# A nanobody against a Rieske domain

The target is a Rieske 2Fe-2S domain-containing protein, from a family whose iron-sulfur clusters typically carry electrons. Its binding site combines loops, strands and a little helix.

Target sequence: MAQWYRVASVGDVGEGAAIAVKAGFAQIALYKSSGQFYAIDGVCAHKGGPMGEGFVQDGCATCPWHGWQYDLQTGACATTPGVKLKSYAVKVEGNEVFVEV

Starting nanobody (VHH): QVQLVESGGGLVQPGGSLRLSCAASGFIIKNGHTSWVRQAPGEGFEWVSSIGPDNETYDGDSAKGRFTTSRDDAKNTLYLQMSNLQPEDTGVYYCATTDKTGGLRRRTSWGQGTQVTVSS

A model of the two together, with the target as the first chain:
């Protein structure tokens, strides 16, 4: 069953940056881009690189290991079409960021 | 404490070359993944290249054919040899590393950056 998890404060992620967070058992990368937050799977589909230690490049979540890029909204891999990371709904209430898992 | 110190930046004319260094301390650079990342003025980050524990290098589109990433394990230092530099390569160049295997367990350590300016 889906649940909302508080994962961060609004100020924890800078523009174009990422942090690693947990929502229940899910390992998630949380990004801020153009003032909005996005959440995708925290483990890169390539070789398991840490997405939450990466950043936003050209509107994509970018893995710091090999530069694989994923659409922030959908998780679709721009680097290798047909590959996708799960994306998660995000909401902000007050100063808190929540992710639905 | 993990520290990364970039050096070797400077002012260079279009077509020129620079070699950047990233000296690491507080961890052994060959045991993890280390990347070059750059940021042009007013722009977001761009992944330039990386090297992993298997000594394989990976290049971003902007680096292919022009930049070579290497590592000197005895000096615990990462290098970026840049050639045929163009004004679009102007920015602050950072090295960044994780000191463990993959996953979401560690913060990336970043250096303070070294400025590269390509201008006539």
């Amino acid at each position: 069953m889906a649940q909302w998890y508080r994962v961060a404060s609004v100020g924890d992620v800078g523009e174009g940056a990422a942090i690693a967070v947990k929502a229940g058992f899910a390992q998630i990368a949380l990004y801020k881009s153009s003032g909005q937050f996005y959440a995708i799977d925290g483990v890169c589909a390539h070789k398991g690189g840490p997405m939450g230690e990466g950043f936003v490049q050209d509107g994509c979540a970018t893995c710091p290991w090999h530069g694989w890029q994923y659409d922030l909204q959908t998780g679709a891999c721009a680097t290798t079409p047909g590959v996708k990371l799960k994306s998660y709904a995000v909401k902000v209430e007050g100063n808190e960021v929540f992710v639905e898992v | 404490q993990v520290q990364l110190v970039e050096s070797g930046g400077g002012l260079v004319q279009p077509g020129g070359s620079l070699r950047l260094s990233c000296a690491a301390s507080g961890f052994i650079i060959k045991n993890g993944h280390t990347s070059w990342v750059r940021q042009a003025p007013g722009e977001g980050f761009e992944w330039v290249s990386s090297i992993g524990p298997d000594n394989e290098t990976y290049d971003g589109d902007s680096a292919k054919g022009r930049f070579t990433t290497s590592r000197d394990d005895a000096k615990n230092t990462l290098y970026l040899q840049m050639s045929n530099l163009q004004p679009e390569d102007t920015g602050v160049y950072y090295c960044a590393t994780t000191d463990k295997t993959g996953g979401l367990r560690r913060r990336t350590s970043w250096g303070q950056g070294t400025q590269v300016t390509v201008s006539s």

Numbering runs sequentially along each chain, not by an antibody scheme. Initially, the binder's framework residues Val37, Phe45, Trp47 and Trp110 gather around target Phe55. Its CDR1 and CDR2 meet the target loop spanning Pro64 to His66, while CDR3 reaches target Glu53.

All structures and binding outcomes here come from computation, and none from measurement. Each round changes the running best, at first the starting design, and is compared with it.

## Around target His66 and Trp65

Round 1 is Y58R, in CDR2, where the binder's Tyr58 rests against target His66. The variant is expected to be a weaker binder. No reliable pose emerges, perhaps because a flexible, charged chain is a poor stand-in for the tyrosine ring.

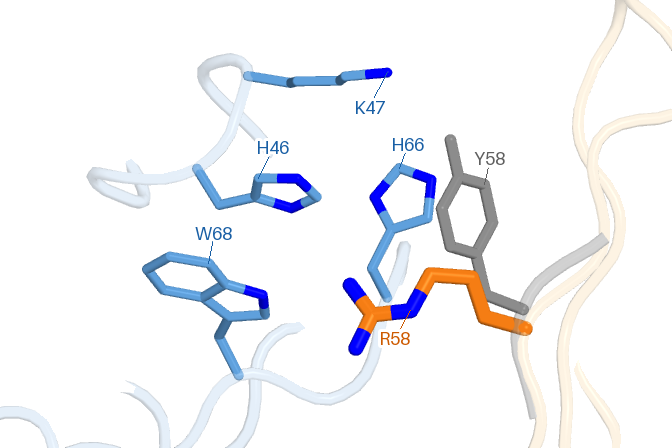
Y58R near target His46, Lys47, His66 and Trp68, with the old side chain gray, the new one orange and target residues blue. Here and below, any dashes link polar atoms that lie close in one sampled model; the text follows the consensus of the predictions, so the two can differ.

Round 2 makes G102Y in CDR3, at a glycine with no lasting target contact. A weaker binder is expected, and its placement is uncertain. The loop may need glycine's small size or backbone freedom.

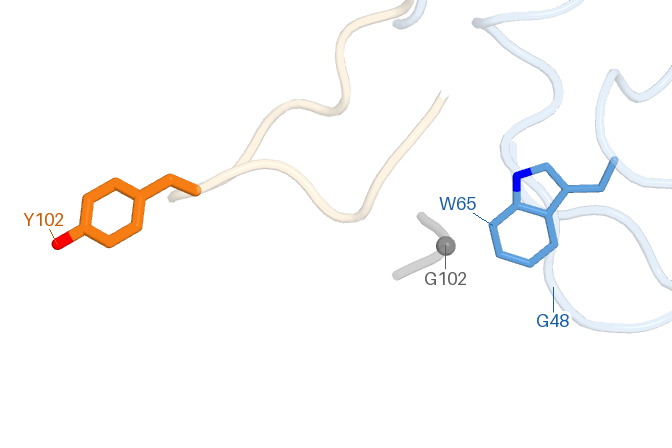
G102Y overlaid on the earlier pose, with target Gly48 and Trp65.

Round 3, Y58M, again replaces the ring that lies against target His66. This variant is expected to bind more weakly and has no dependable pose. A flexible hydrophobic chain apparently cannot replace tyrosine either.

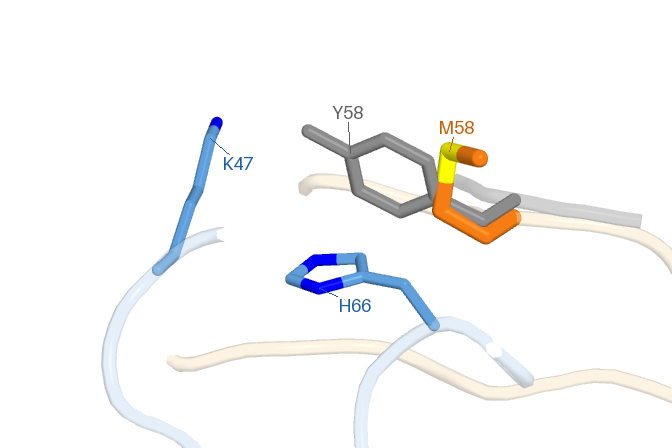
Y58M beside target Lys47 and His66.

In round 4, T98N alters a CDR3 threonine that sits against target Glu53. The expectation is a weaker binder. The complex cannot be modelled with confidence; asparagine remains polar but may lack the fit of threonine's compact, branched shape.

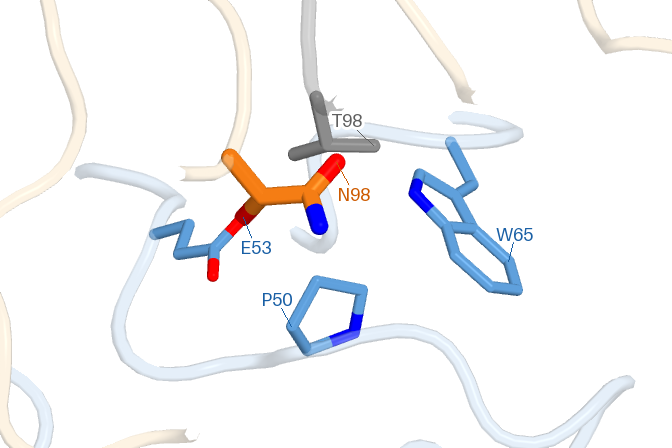
T98N among target Pro50, Glu53 and Trp65.

Round 5 tries G102R at the CDR3 glycine that has no steady partner. The variant is expected to be a weaker binder, with no settled position on the target. Like tyrosine, arginine adds bulk and restricts the backbone, either of which could disturb the loop.

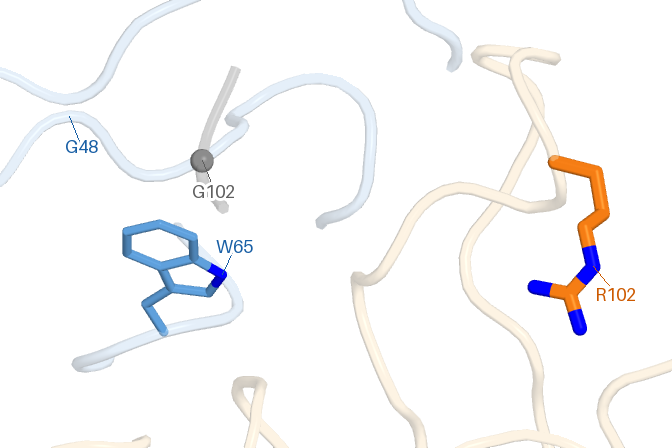
G102R superimposed on the earlier pose, near target Gly48 and Trp65.

Round 6 moves to CDR1 with H33K, where the binder's His33 leans on target Trp65. Weaker binding is expected. The pose is uncertain, but lysine plausibly lacks the flat face that histidine offers the indole ring.

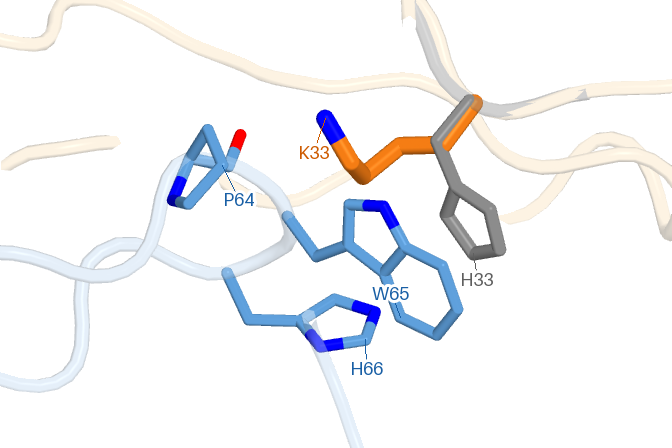
H33K laid onto the earlier pose, with target Pro64, Trp65 and His66.

Round 7, G102D, puts an acid in place of the same noncontacting CDR3 glycine. It is expected to give a weaker binder, and no trustworthy pose results. Aromatic, positive and negative replacements all fare worse, suggesting that the loss of glycine matters more than charge.

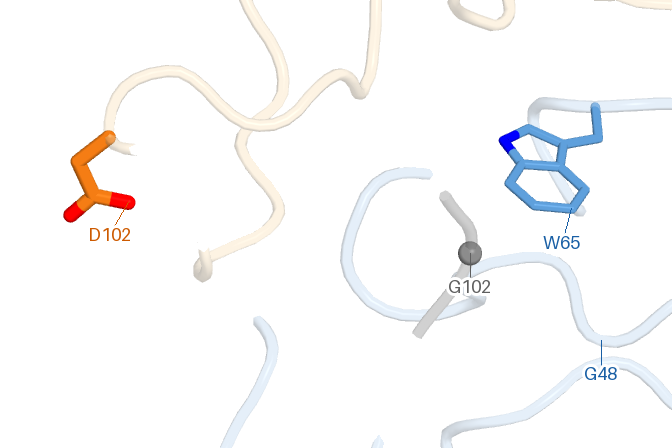
G102D overlaid on the earlier pose, beside target Gly48 and Trp65.

Round 8, Y58F, removes only the hydroxyl from the tyrosine touching target His66. The result is expected to be a weaker binder, again without a reliable pose. The ring alone seems insufficient, although no hydrogen bond from that hydroxyl to the target is seen that would explain why.

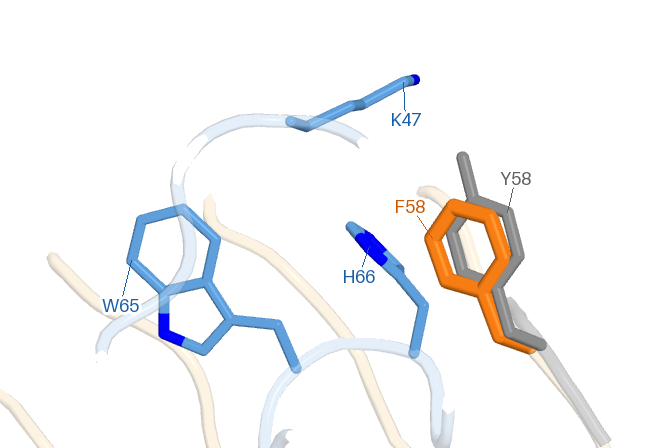
Y58F near target Lys47, Trp65 and His66.

## The Glu53 side and neighboring Trp65

The running best is still the starting design. Round 9 makes G103A at another CDR3 glycine without a persistent target contact. The variant is expected to be a comparable binder and is not kept. Ala103 also finds no steady partner, though the binder's Thr108 gains a hydrogen bond from its own backbone to target Glu53. A methyl group seems tolerated here, without clear benefit.

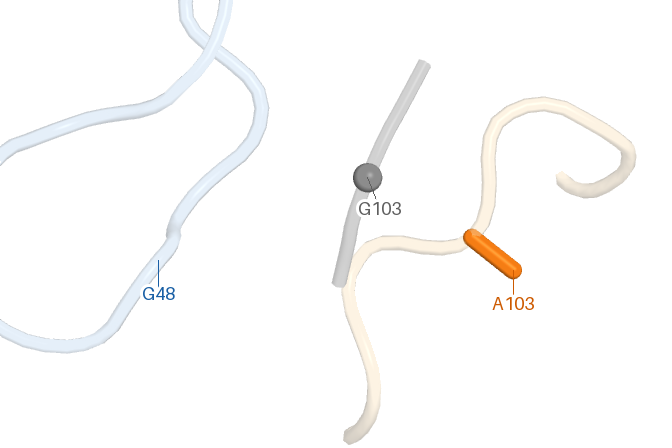
G103A near target Gly48.

Round 10, H33V, replaces the CDR1 histidine lying against target Trp65. This is expected to be a weaker binder. It cannot be placed confidently, and valine, like lysine, may suffer for lacking a ring.

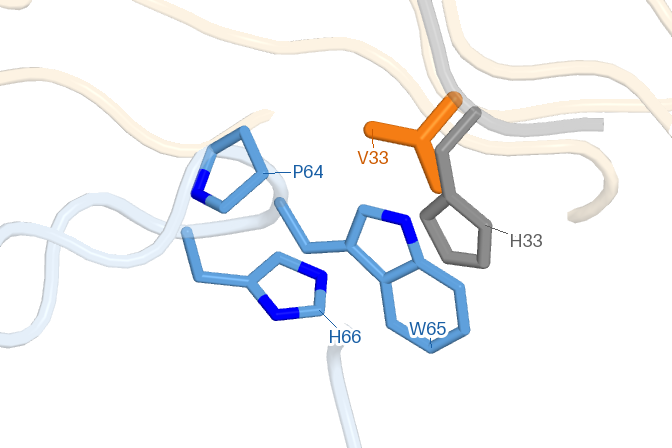
H33V with target Pro64, Trp65 and His66.

Round 11 is T108S, at a CDR3 threonine that hydrogen-bonds to the backbone of target Glu53. The variant is expected to be a stronger binder and becomes the running best. Ser108 keeps that bond and also settles against Glu53. Dropping the methyl while keeping the hydroxyl probably permits a closer approach.

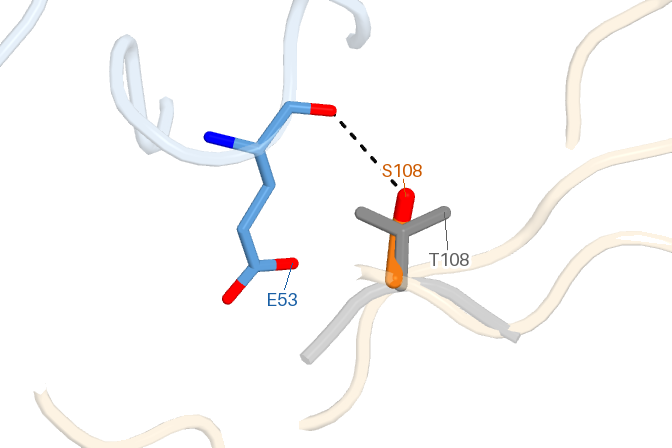
T108S beside target Glu53.

Round 12 introduces R106W in CDR3, where the arginine only grazes target Glu53. A much stronger binder is expected, and the substitution is carried forward with T108S. Trp106 lies against target Pro50 and Trp65. Its broad indole likely buries these ring surfaces, which seems worth more than a positive charge loosely placed near a glutamate.

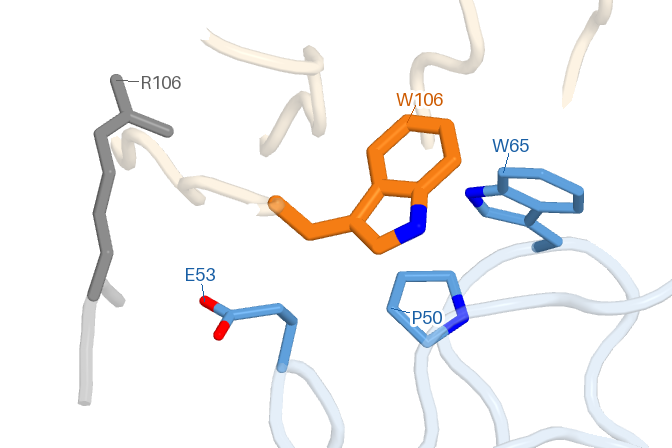
R106W with target Pro50, Glu53 and Trp65, the old binder laid onto the new pose.

## CDR1 and CDR2 along the target's loops

In round 13, S35D changes a CDR1 serine that hydrogen-bonds to the backbone of target Pro64. The variant is expected to be a far weaker binder and yields no credible pose. Serine can donate a hydrogen bond to a backbone carbonyl, whereas charged aspartate cannot and would probably be costly to bury.

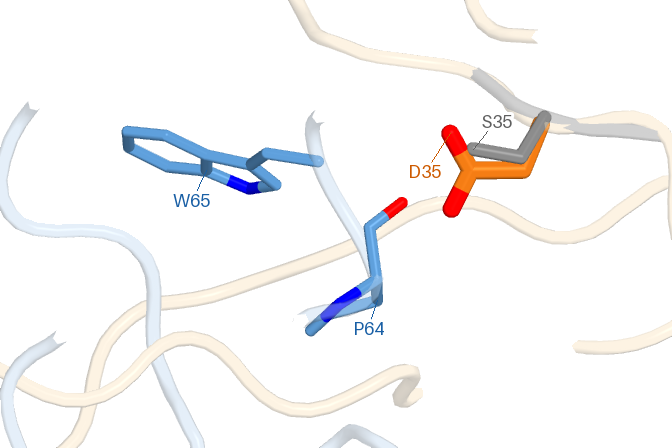
S35D superimposed on the earlier pose, with target Pro64 and Trp65.

Round 14, D54E, lengthens a CDR2 aspartate that just brushes target Lys47. The expected result is a weaker binder. Glu54 holds no steady target contact. With the charge unchanged, the longer and more mobile chain may simply position it less well.

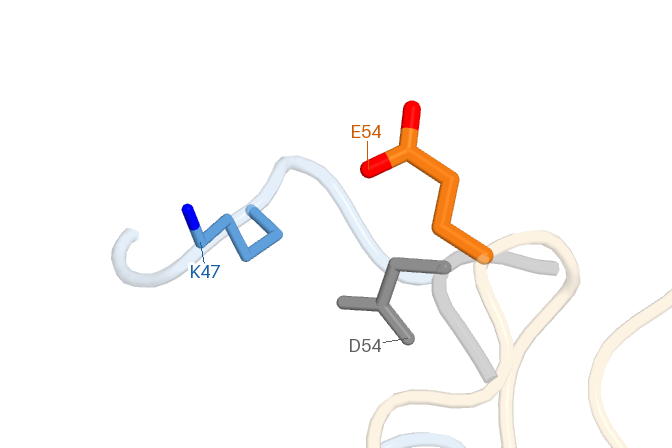
D54E near target Lys47.

Round 15 tests H33I at the CDR1 histidine resting on target Trp65. It is expected to produce a far weaker binder. Ile33 still touches Trp65, so the contacts alone do not explain the drop. Together with lysine and valine, it suggests that histidine's flat shape or polar ring matters.

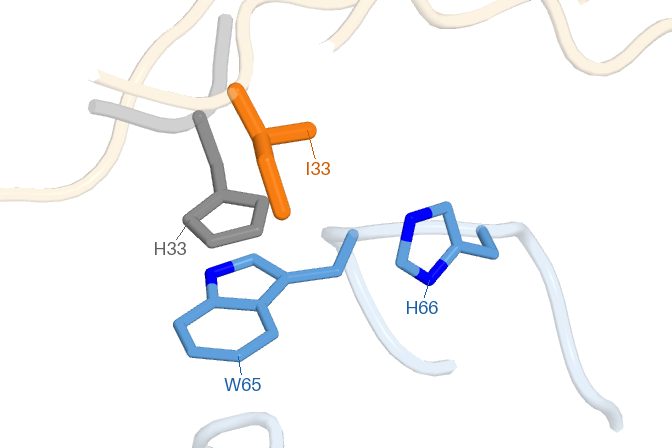
H33I beside target Trp65 and His66.

Round 16 makes S50A in CDR2, where the serine hydrogen-bonds to the backbone of target Trp65. The variant is expected to be a stronger binder and becomes the running best. Ala50 makes only faint contact with Trp65, and the binder's Ser108 no longer nestles against target Glu53. However, binder Trp47 gains contact with target Pro64 and Trp65, plus a hydrogen bond to the Pro64 backbone. Removing the hydroxyl may let this tryptophan seat more closely, outweighing the lost bond.

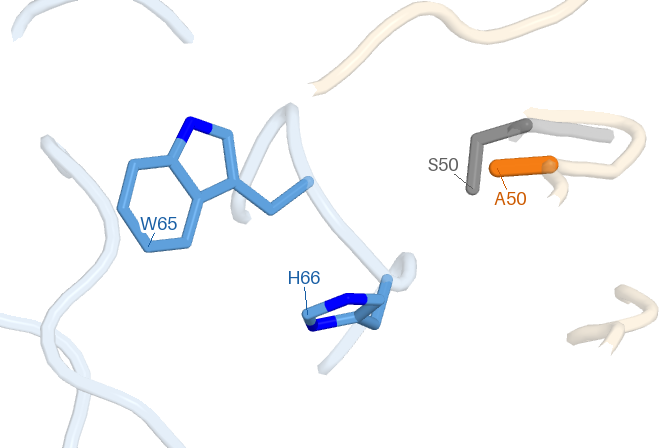
S50A with target Trp65 and His66.

## The interface as a whole

The overall best design is S50A+R106W+T108S. It is expected to be a far stronger binder than the start, and its interface is modelled with confidence.

Final sequence: QVQLVESGGGLVQPGGSLRLSCAASGFIIKNGHTSWVRQAPGEGFEWVSAIGPDNETYDGDSAKGRFTTSRDDAKNTLYLQMSNLQPEDTGVYYCATTDKTGGLRWRSSWGQGTQVTVSS

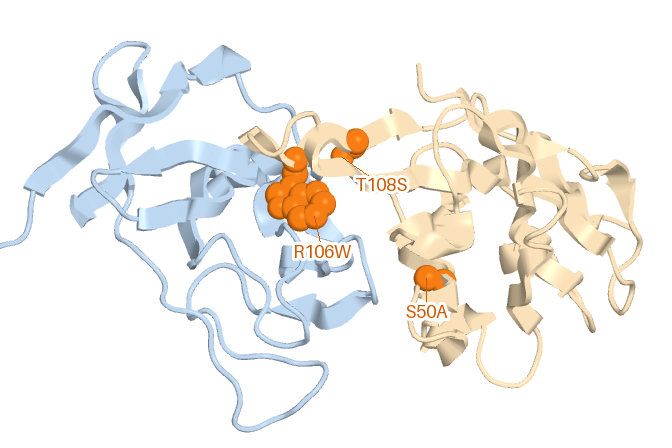
The final complex, with the target pale blue, the binder pale orange and the side chains that differ from the start as orange spheres.

The predictions favor rings against this target's rings. Binder Trp106, the source of the largest predicted gain, covers target Pro50, Glu53 and Trp65. Binder His33 also meets Trp65, and binder Tyr58 meets target His46 and His66. In the framework, whose contacting residues go unvaried, Val37, Phe45 and Trp47 surround target Phe55, with Trp47 extending along target Pro64 to Gly67 and Glu46 touching target Gln57.

Between the rings, the predictions favor small side chains. Binder Ser35 hydrogen-bonds to the backbone of target Pro64 and Trp65, Thr98 to Trp65, and Ser108 to Glu53, while position 50 does better with alanine than serine. Binder Asp54, preferred over glutamate, forms a salt bridge with target Lys47 in the final model.

The changes to avoid, on these predictions, are aspartate at binder position 35, asparagine at 98, lysine or branched aliphatic residues at 33, and large or charged residues in place of Gly102. At 58 they favor keeping tyrosine, even over phenylalanine.